Interviewer: What surface does this 94-residue minibinder cover on its target, a bacterial SUF system NifU family Fe-S cluster assembly protein?

The target sequence is: MSESLYRDTLKDHMHHQRFAGRLEPADLKAVVHNPLCGDELELTIVLGGDPSKGAQRPIQEARNQVRACSICVASASLMGESIQGLSLEEANNLGTTFREAMETGELPDSPPEFLPPLMAIRKHKSRIRCAALAWNALEECTQQVTNPKLEG

The starting binder is: RRRLSGEEMIDIFFDLVRRYRLPNLPLLLEAYLDAARVFADPDADDEERRDLADHLARAFRNAGGLDISAEALYRFFSRGTFDYDEVAEAARRR

Here is the predicted structure of the unmutated complex.
Amino acid sequence: MSESLYRDTLKDHMHHQRFAGRLEPADLKAVVHNPLCGDELELTIVLGGDPSKGAQRPIQEARNQVRACSICVASASLMGESIQGLSLEEANNLGTTFREAMETGELPDSPPEFLPPLMAIRKHKSRIRCAALAWNALEECTQQVTNPKLEG
Amino acid sequence: RRRLSGEEMIDIFFDLVRRYRLPNLPLLLEAYLDAARVFADPDADDEERRDLADHLARAFRNAGGLDISAEALYRFFSRGTFDYDEVAEAARRR
Repeated sequence: MSESLYRDTLKDHMHHQRFAGRLEPADLKAVVHNPLCGDELELTIVLGGDPSKGAQRPIQEARNQVRACSICVASASLMGESIQGLSLEEANNLGTTFREAMETGELPDSPPEFLPPLMAIRKHKSRIRCAALAWNALEECTQQVTNPKLEG
Repeated sequence: RRRLSGEEMIDIFFDLVRRYRLPNLPLLLEAYLDAARVFADPDADDEERRDLADHLARAFRNAGGLDISAEALYRFFSRGTFDYDEVAEAARRR
């Protein structure tokens, strides 16, 4: 009985990407590539809240434009669903949770909803790169706020 | 279907690298090993095997500059039986 419900969740997100598209204008933008298979993802974010608050500012809306494999699409969809309204810092912490779960193979107590469906990908190391792509774009956007010199 | 050693499986990968001067060796080997794992797994179904053959074909094209079909890779990994742990060990020795 292992993972049929999680497989169905992944398939739904593969076929119905949530928060697809591009925001224009956006406060933050990152384009990332998977060097193995050539997948490409662009994350655009509009921030709310006090402009002086940096990574504490909430994500008013975030969208992913994806030209990629189905795993990347599903992960981007799950991320998009999970991060709306969170601060940049909170959203980036979800990415840390994802990376730790991929490394250890263990779900945290009370895992974020996006994560259990993605655990099946872990057995194929090169597919982890696909699942990570959206989270890499988010980390890059966060760095633009915490270390503005890197935008340069 | 004959038994293939891990060394035979890895020799083929490095023969491709040498013959076609493939770049991005660590990335390509990673995808090759994932495909080998799926094809060596008796519990993997045909859909999963075809998915990994397609993934490897994309990796060879994008990261390697070598245009090889997913069908050719599927037939290659299906031509015999092999033990993934032997393949992984042979890869580490190289």

Designer: Binder helices 2 and 3 cover the target loop carrying L36 and C37, and a positively charged stretch from K123 to R129. All structures here, and all verdicts on whether binding rises, falls or holds, are computed rather than measured. Each trial is compared with the baseline, the best design so far.

Interviewer: The first trial pairs D34→Q in helix 2 with H55→Q in helix 3. D34 touches target H124 and hydrogen-bonds to S126 and the K125 and S126 backbone. H55 meets target C37 and R127 and hydrogen-bonds to S126. How would you describe the impact on binding?

Designer: Strongly negative, the predictions say. The variant cannot be placed reliably on the target. Disrupted hydrogen bonding around S126 is a plausible cause, though either substitution could be responsible.

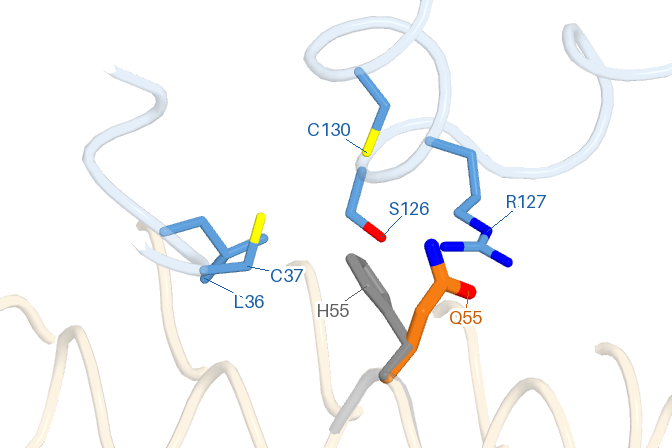
H55→Q laid onto the starting pose, with the old side chain gray, the new one orange, and target C37, S126 and R127 among the residues in blue. Each close-up shows one of several predicted models, with close polar atoms joined by dashes; the text goes by what most predictions agree on, which may be fewer bonds.

Interviewer: Take L27→E in helix 2 and L52→A in helix 3. L27 grazes target L36 and R129, while L52 has no lasting contact. Is affinity expected to increase?

Designer: Yes, an increase is expected, and this becomes the baseline. E27 rests against target L36, and A52 brushes R127. Binder E48 gains contact with target K11 and a salt bridge to R7, which may outweigh losses elsewhere, including H55's hydrogen bond.

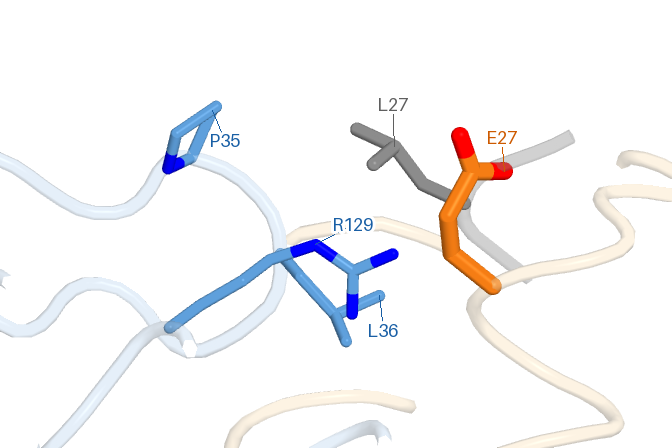
L27→E beside target P35, L36 and R129.

Interviewer: Can R37→S in helix 2, with H55→D, be regarded as beneficial? R37 skims target K123 and H124, and H55 lies against C37, C69 and R127.

Designer: No, the pair is predicted to be highly detrimental. D55 forms a salt bridge with target R127, but binder D51 loses its own. The aspartate may simply compete for that partner while giving up the histidine ring's packing.

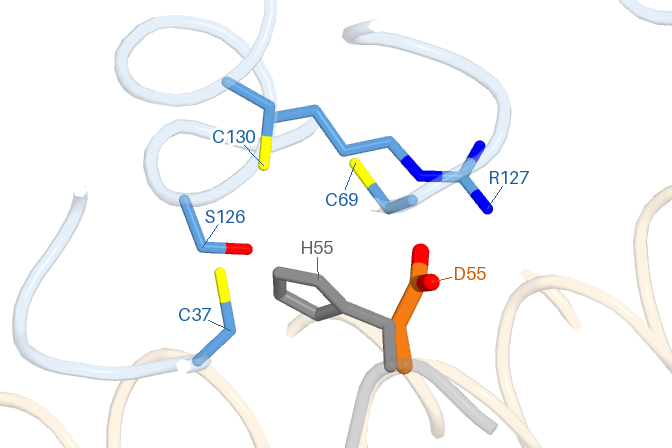
H55→D among target C37, C69 and R127.

Interviewer: E27→P changes the residue against target L36, and R37→Q the one skimming K123 and H124. Is this variant stronger or weaker?

Designer: Neither; it is modelled about on par with the baseline, which stays. P27 lightly touches target L36 and R129, and Q37 keeps the arginine's faint contacts. Neither original charge seems essential here.

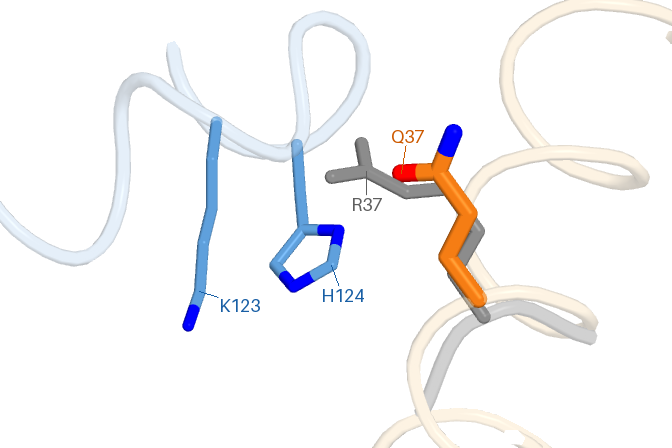
R37→Q beside target K123 and H124.

Interviewer: Now rank E30→D, V38→I and D41→K, together, against the baseline. In helix 2, E30 contacts target K125 and S126 and pairs with R129, while V38 grazes H124. Binder loop residue D41 forms a salt bridge with target R7.

Designer: The baseline is predicted to bind far more strongly. I38 sits against target H124, but the shorter D30 hardly reaches K125 and S126 and loses the salt bridge. K41 brings positive charge near target R7 and K123, and binder E48 loses its hold on R7 and K11. Both lost reach and repulsion could contribute.

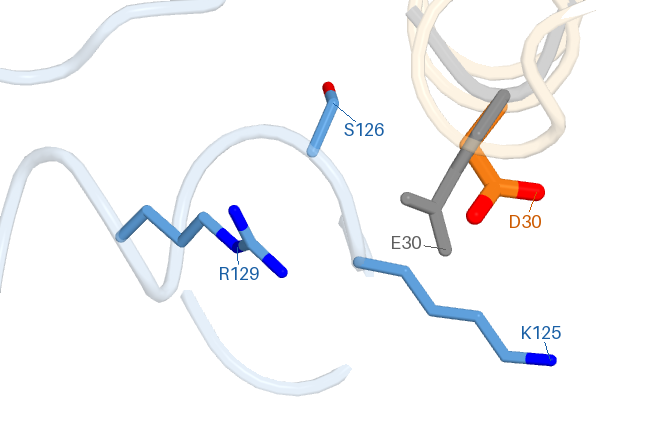
E30→D near target K125, S126 and R129.

Interviewer: What is the impact of L22→V in a loop, A59→V in helix 3 and A70→R in helix 4? Only A59 steadily touches the target, at L36.

Designer: Positive, by prediction, and all three carry forward. V59 lies against target C37, while V22 and R70 make no consistent contact. Valine may fill the space beside the target loop better, but its effect is not isolated.

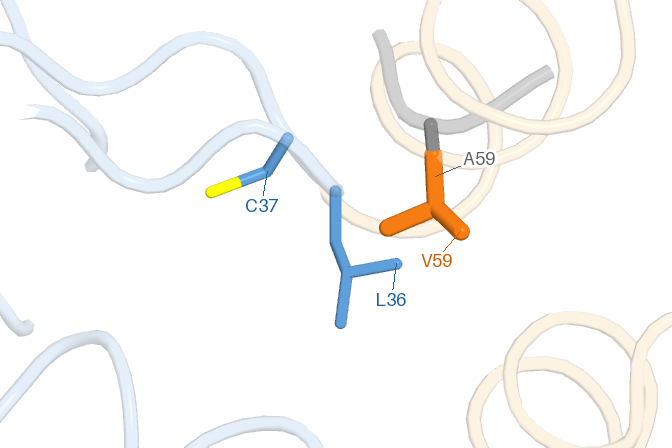
A59→V beside target L36 and C37.

Interviewer: Should A31→L in helix 2 with A63→Y in helix 3 raise affinity? A31 just reaches target S126, and A63 contacts L36.

Designer: No; a large decrease is expected. L31 presses on target S126 and Y63 on L36, while binder D34 loses its hydrogen bond to the K125 backbone. The added bulk may shift the helices out of a close fit.

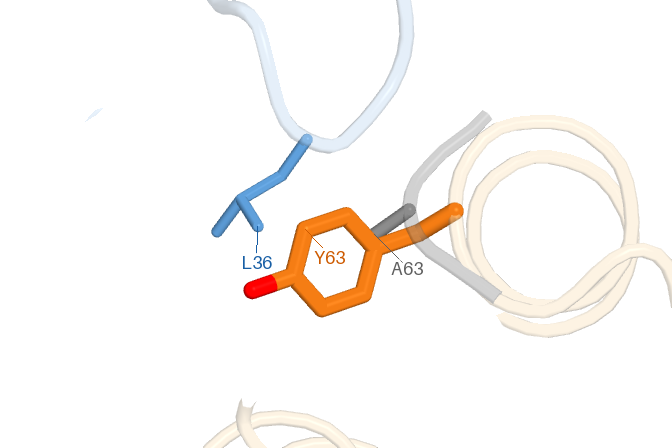
A63→Y beside target L36.

Interviewer: Suppose A31→L, beside target S126, comes with E48→Y in helix 3. E48 contacts target K11 and forms a salt bridge with R7. Is that beneficial?

Designer: No, it is computed to be very detrimental. L31 again meets S126, while Y48 gives up the glutamate's contacts and only brushes target M14. Removing an acid from this basic patch probably hurts, though L31 may share the blame.

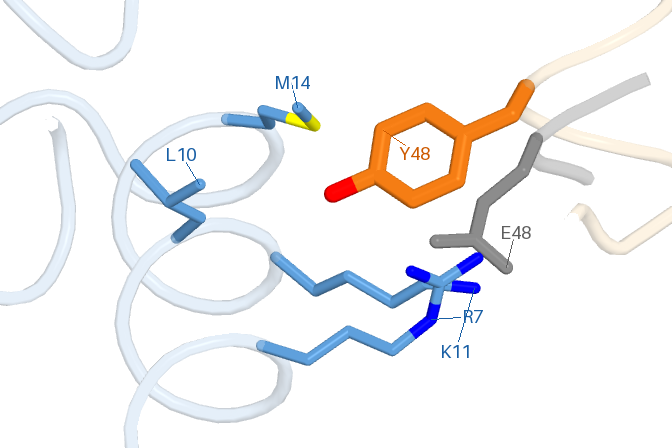
E48→Y near target R7, K11 and M14.

Interviewer: Consider A31→H, V38→N and N62→T. A31 and V38 graze target S126 and H124 respectively. N62, in helix 3, touches target C37 and hydrogen-bonds to its backbone. Stronger or weaker?

Designer: Weaker, as modelled. H31 leans on S126, and N38 still only grazes H124. T62 contacts target L36 and C37 without the hydrogen bond, and binder R58 leaves C37. Threonine may be too short to replace the amide, or position 31 may be crowded.

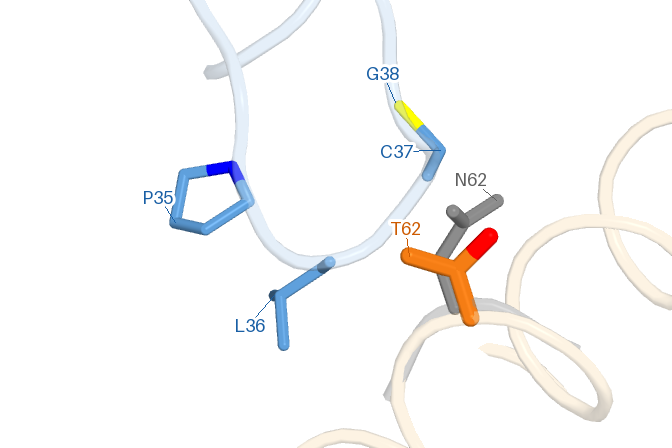
N62→T against target P35, L36, C37 and G38.

Interviewer: How do L25→T and E27→L, both in helix 2, rank against the baseline? L25 has no regular target contact, and E27 rests on target L36.

Designer: The variant appears stronger in the predictions and becomes the baseline. The restored L27 also rests on L36, and T25 stays off the interface, so the contacts don't explain the gain. Leucine suits a nonpolar neighbour, but the opposite substitution was also part of an improvement.

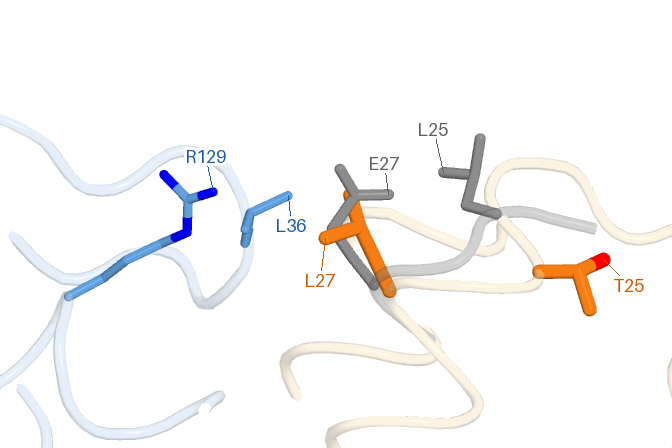
E27→L and L25→T, with target L36 and R129.

Interviewer: What impact do R37→W and D51→G have? R37 now lies along target K123 and H124. D51, in helix 3, hydrogen-bonds to target S70 and forms a salt bridge with R127.

Designer: A large negative one is predicted. W37 keeps only glancing contacts, G51 has no stable ones, and binder H55 loses its hydrogen bond to target S126. Losing D51's polar interactions is a likely cause, and glycine can also destabilise a helix.

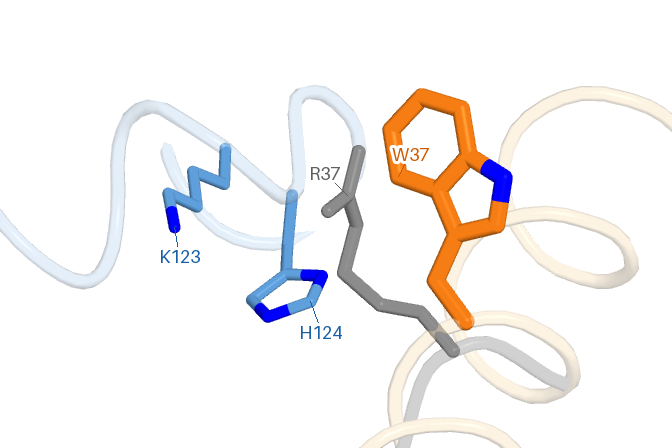
R37→W beside target K123 and H124.

Interviewer: Are T25→V and V59→A expected to increase affinity? T25 is off the interface, and V59 touches target C37.

Designer: No; a steep decrease is expected. A59 meets target L36 instead, and binder N62 gains hydrogen bonds to the P35 and L36 backbone, but binder L27 and R37 lose their packing. The smaller alanine may reseat the binder, or position 25 may act indirectly through helix 2.

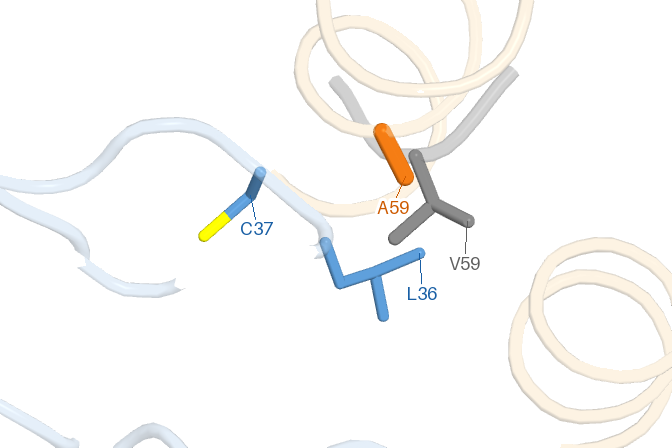
V59→A beside target L36 and C37.

Interviewer: Is combining V38→Q, D43→V and V59→W beneficial? V38 brushes target H124, the backbone of binder loop residue D43 hydrogen-bonds to target R7, and V59 meets C37.

Designer: No, it is predicted to be inconsequential, so the baseline stays. Q38 settles against target H124, W59 spans L36, C37 and S126, and V43 only skims R7. New hydrogen bonds from binder D34 and R37 may help offset packing lost by E30 and H55.

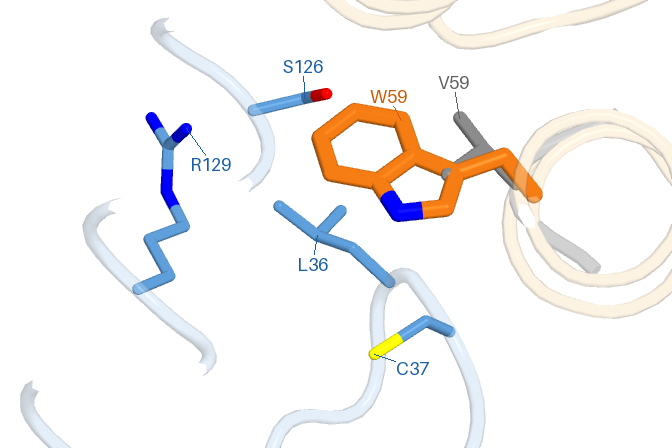
V59→W among target L36, C37, S126 and R129.

Interviewer: Is a variant with L27→V, E48→F and H55→E stronger or weaker? L27 touches target L36, E48 engages R7 and K11, and H55 contacts C37 and R127 while hydrogen-bonding to S126.

Designer: Much weaker, as computed. V27 keeps L36, and F48 covers target R7, K11 and M14 without a salt bridge. E55 retains the packing but loses the hydrogen bond and sits near negatively charged target D39. Poorer charge matching at both sites is a reasonable explanation.

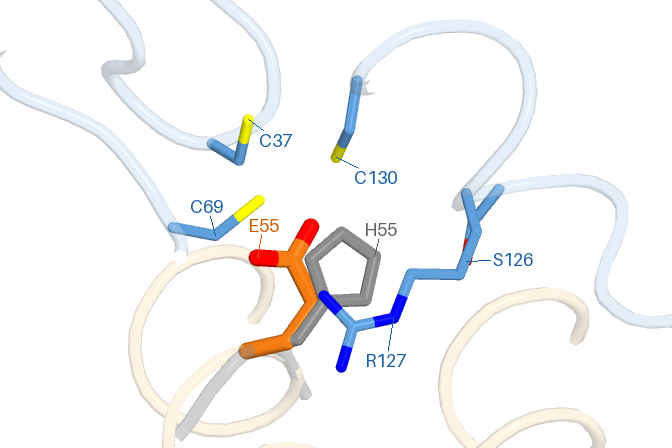
H55→E among target C37, S126 and R127.

Interviewer: Rank the combination of A31→E, D51→L and N62→S against the baseline. A31 grazes target S126, D51 bonds with S70 and R127, and N62 hydrogen-bonds to the C37 backbone.

Designer: The baseline's predicted binding is far stronger. No dependable bound arrangement emerges, so the new contacts are unknown. Leucine cannot make D51's polar interactions, which may contribute.

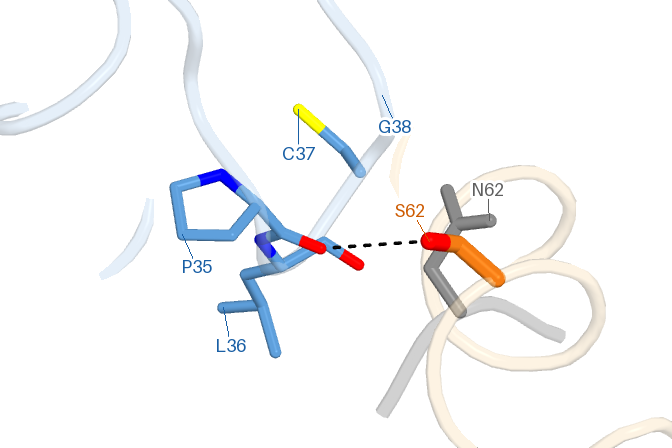
N62→S with target P35, L36, C37 and G38.

Interviewer: Which design is best overall?

Designer: The one carrying L22→V, L25→T, L52→A, A59→V and A70→R, with position 27 back at leucine. It is predicted to bind far better than the start, with a confidently modelled interface.

Its sequence is: RRRLSGEEMIDIFFDLVRRYRVPNTPLLLEAYLDAARVFADPDADDEERRDAADHLARVFRNAGGLDISREALYRFFSRGTFDYDEVAEAARRR

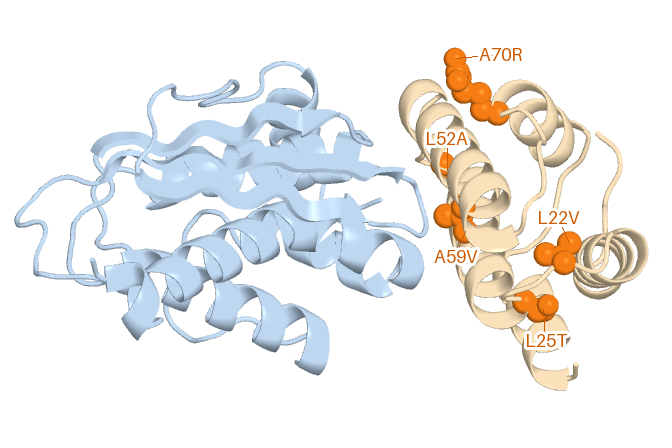
The whole final complex, with the target pale blue, the binder pale orange and side chains that differ from the start as orange spheres.

Interviewer: What does this target want from a binder?

Designer: The predictions favor acids facing its basic residues: binder D51 at target R127, E48 at R7, and D45 and E47 at K11. Around target S126, they favor binder D34 and H55 for hydrogen bonds and E30 for reach. Along target L36 and C37, they favor N62's amide and a nonpolar residue larger than alanine at binder position 59. Binder positions 27, 37 and 38 accept some variety.

Because substitutions come in groups, these preferences are inferences. They argue against enlarging binder A31, adding positive charge near target R7, replacing H55 with an acid or glutamine, and removing the acids at binder positions 48 and 51.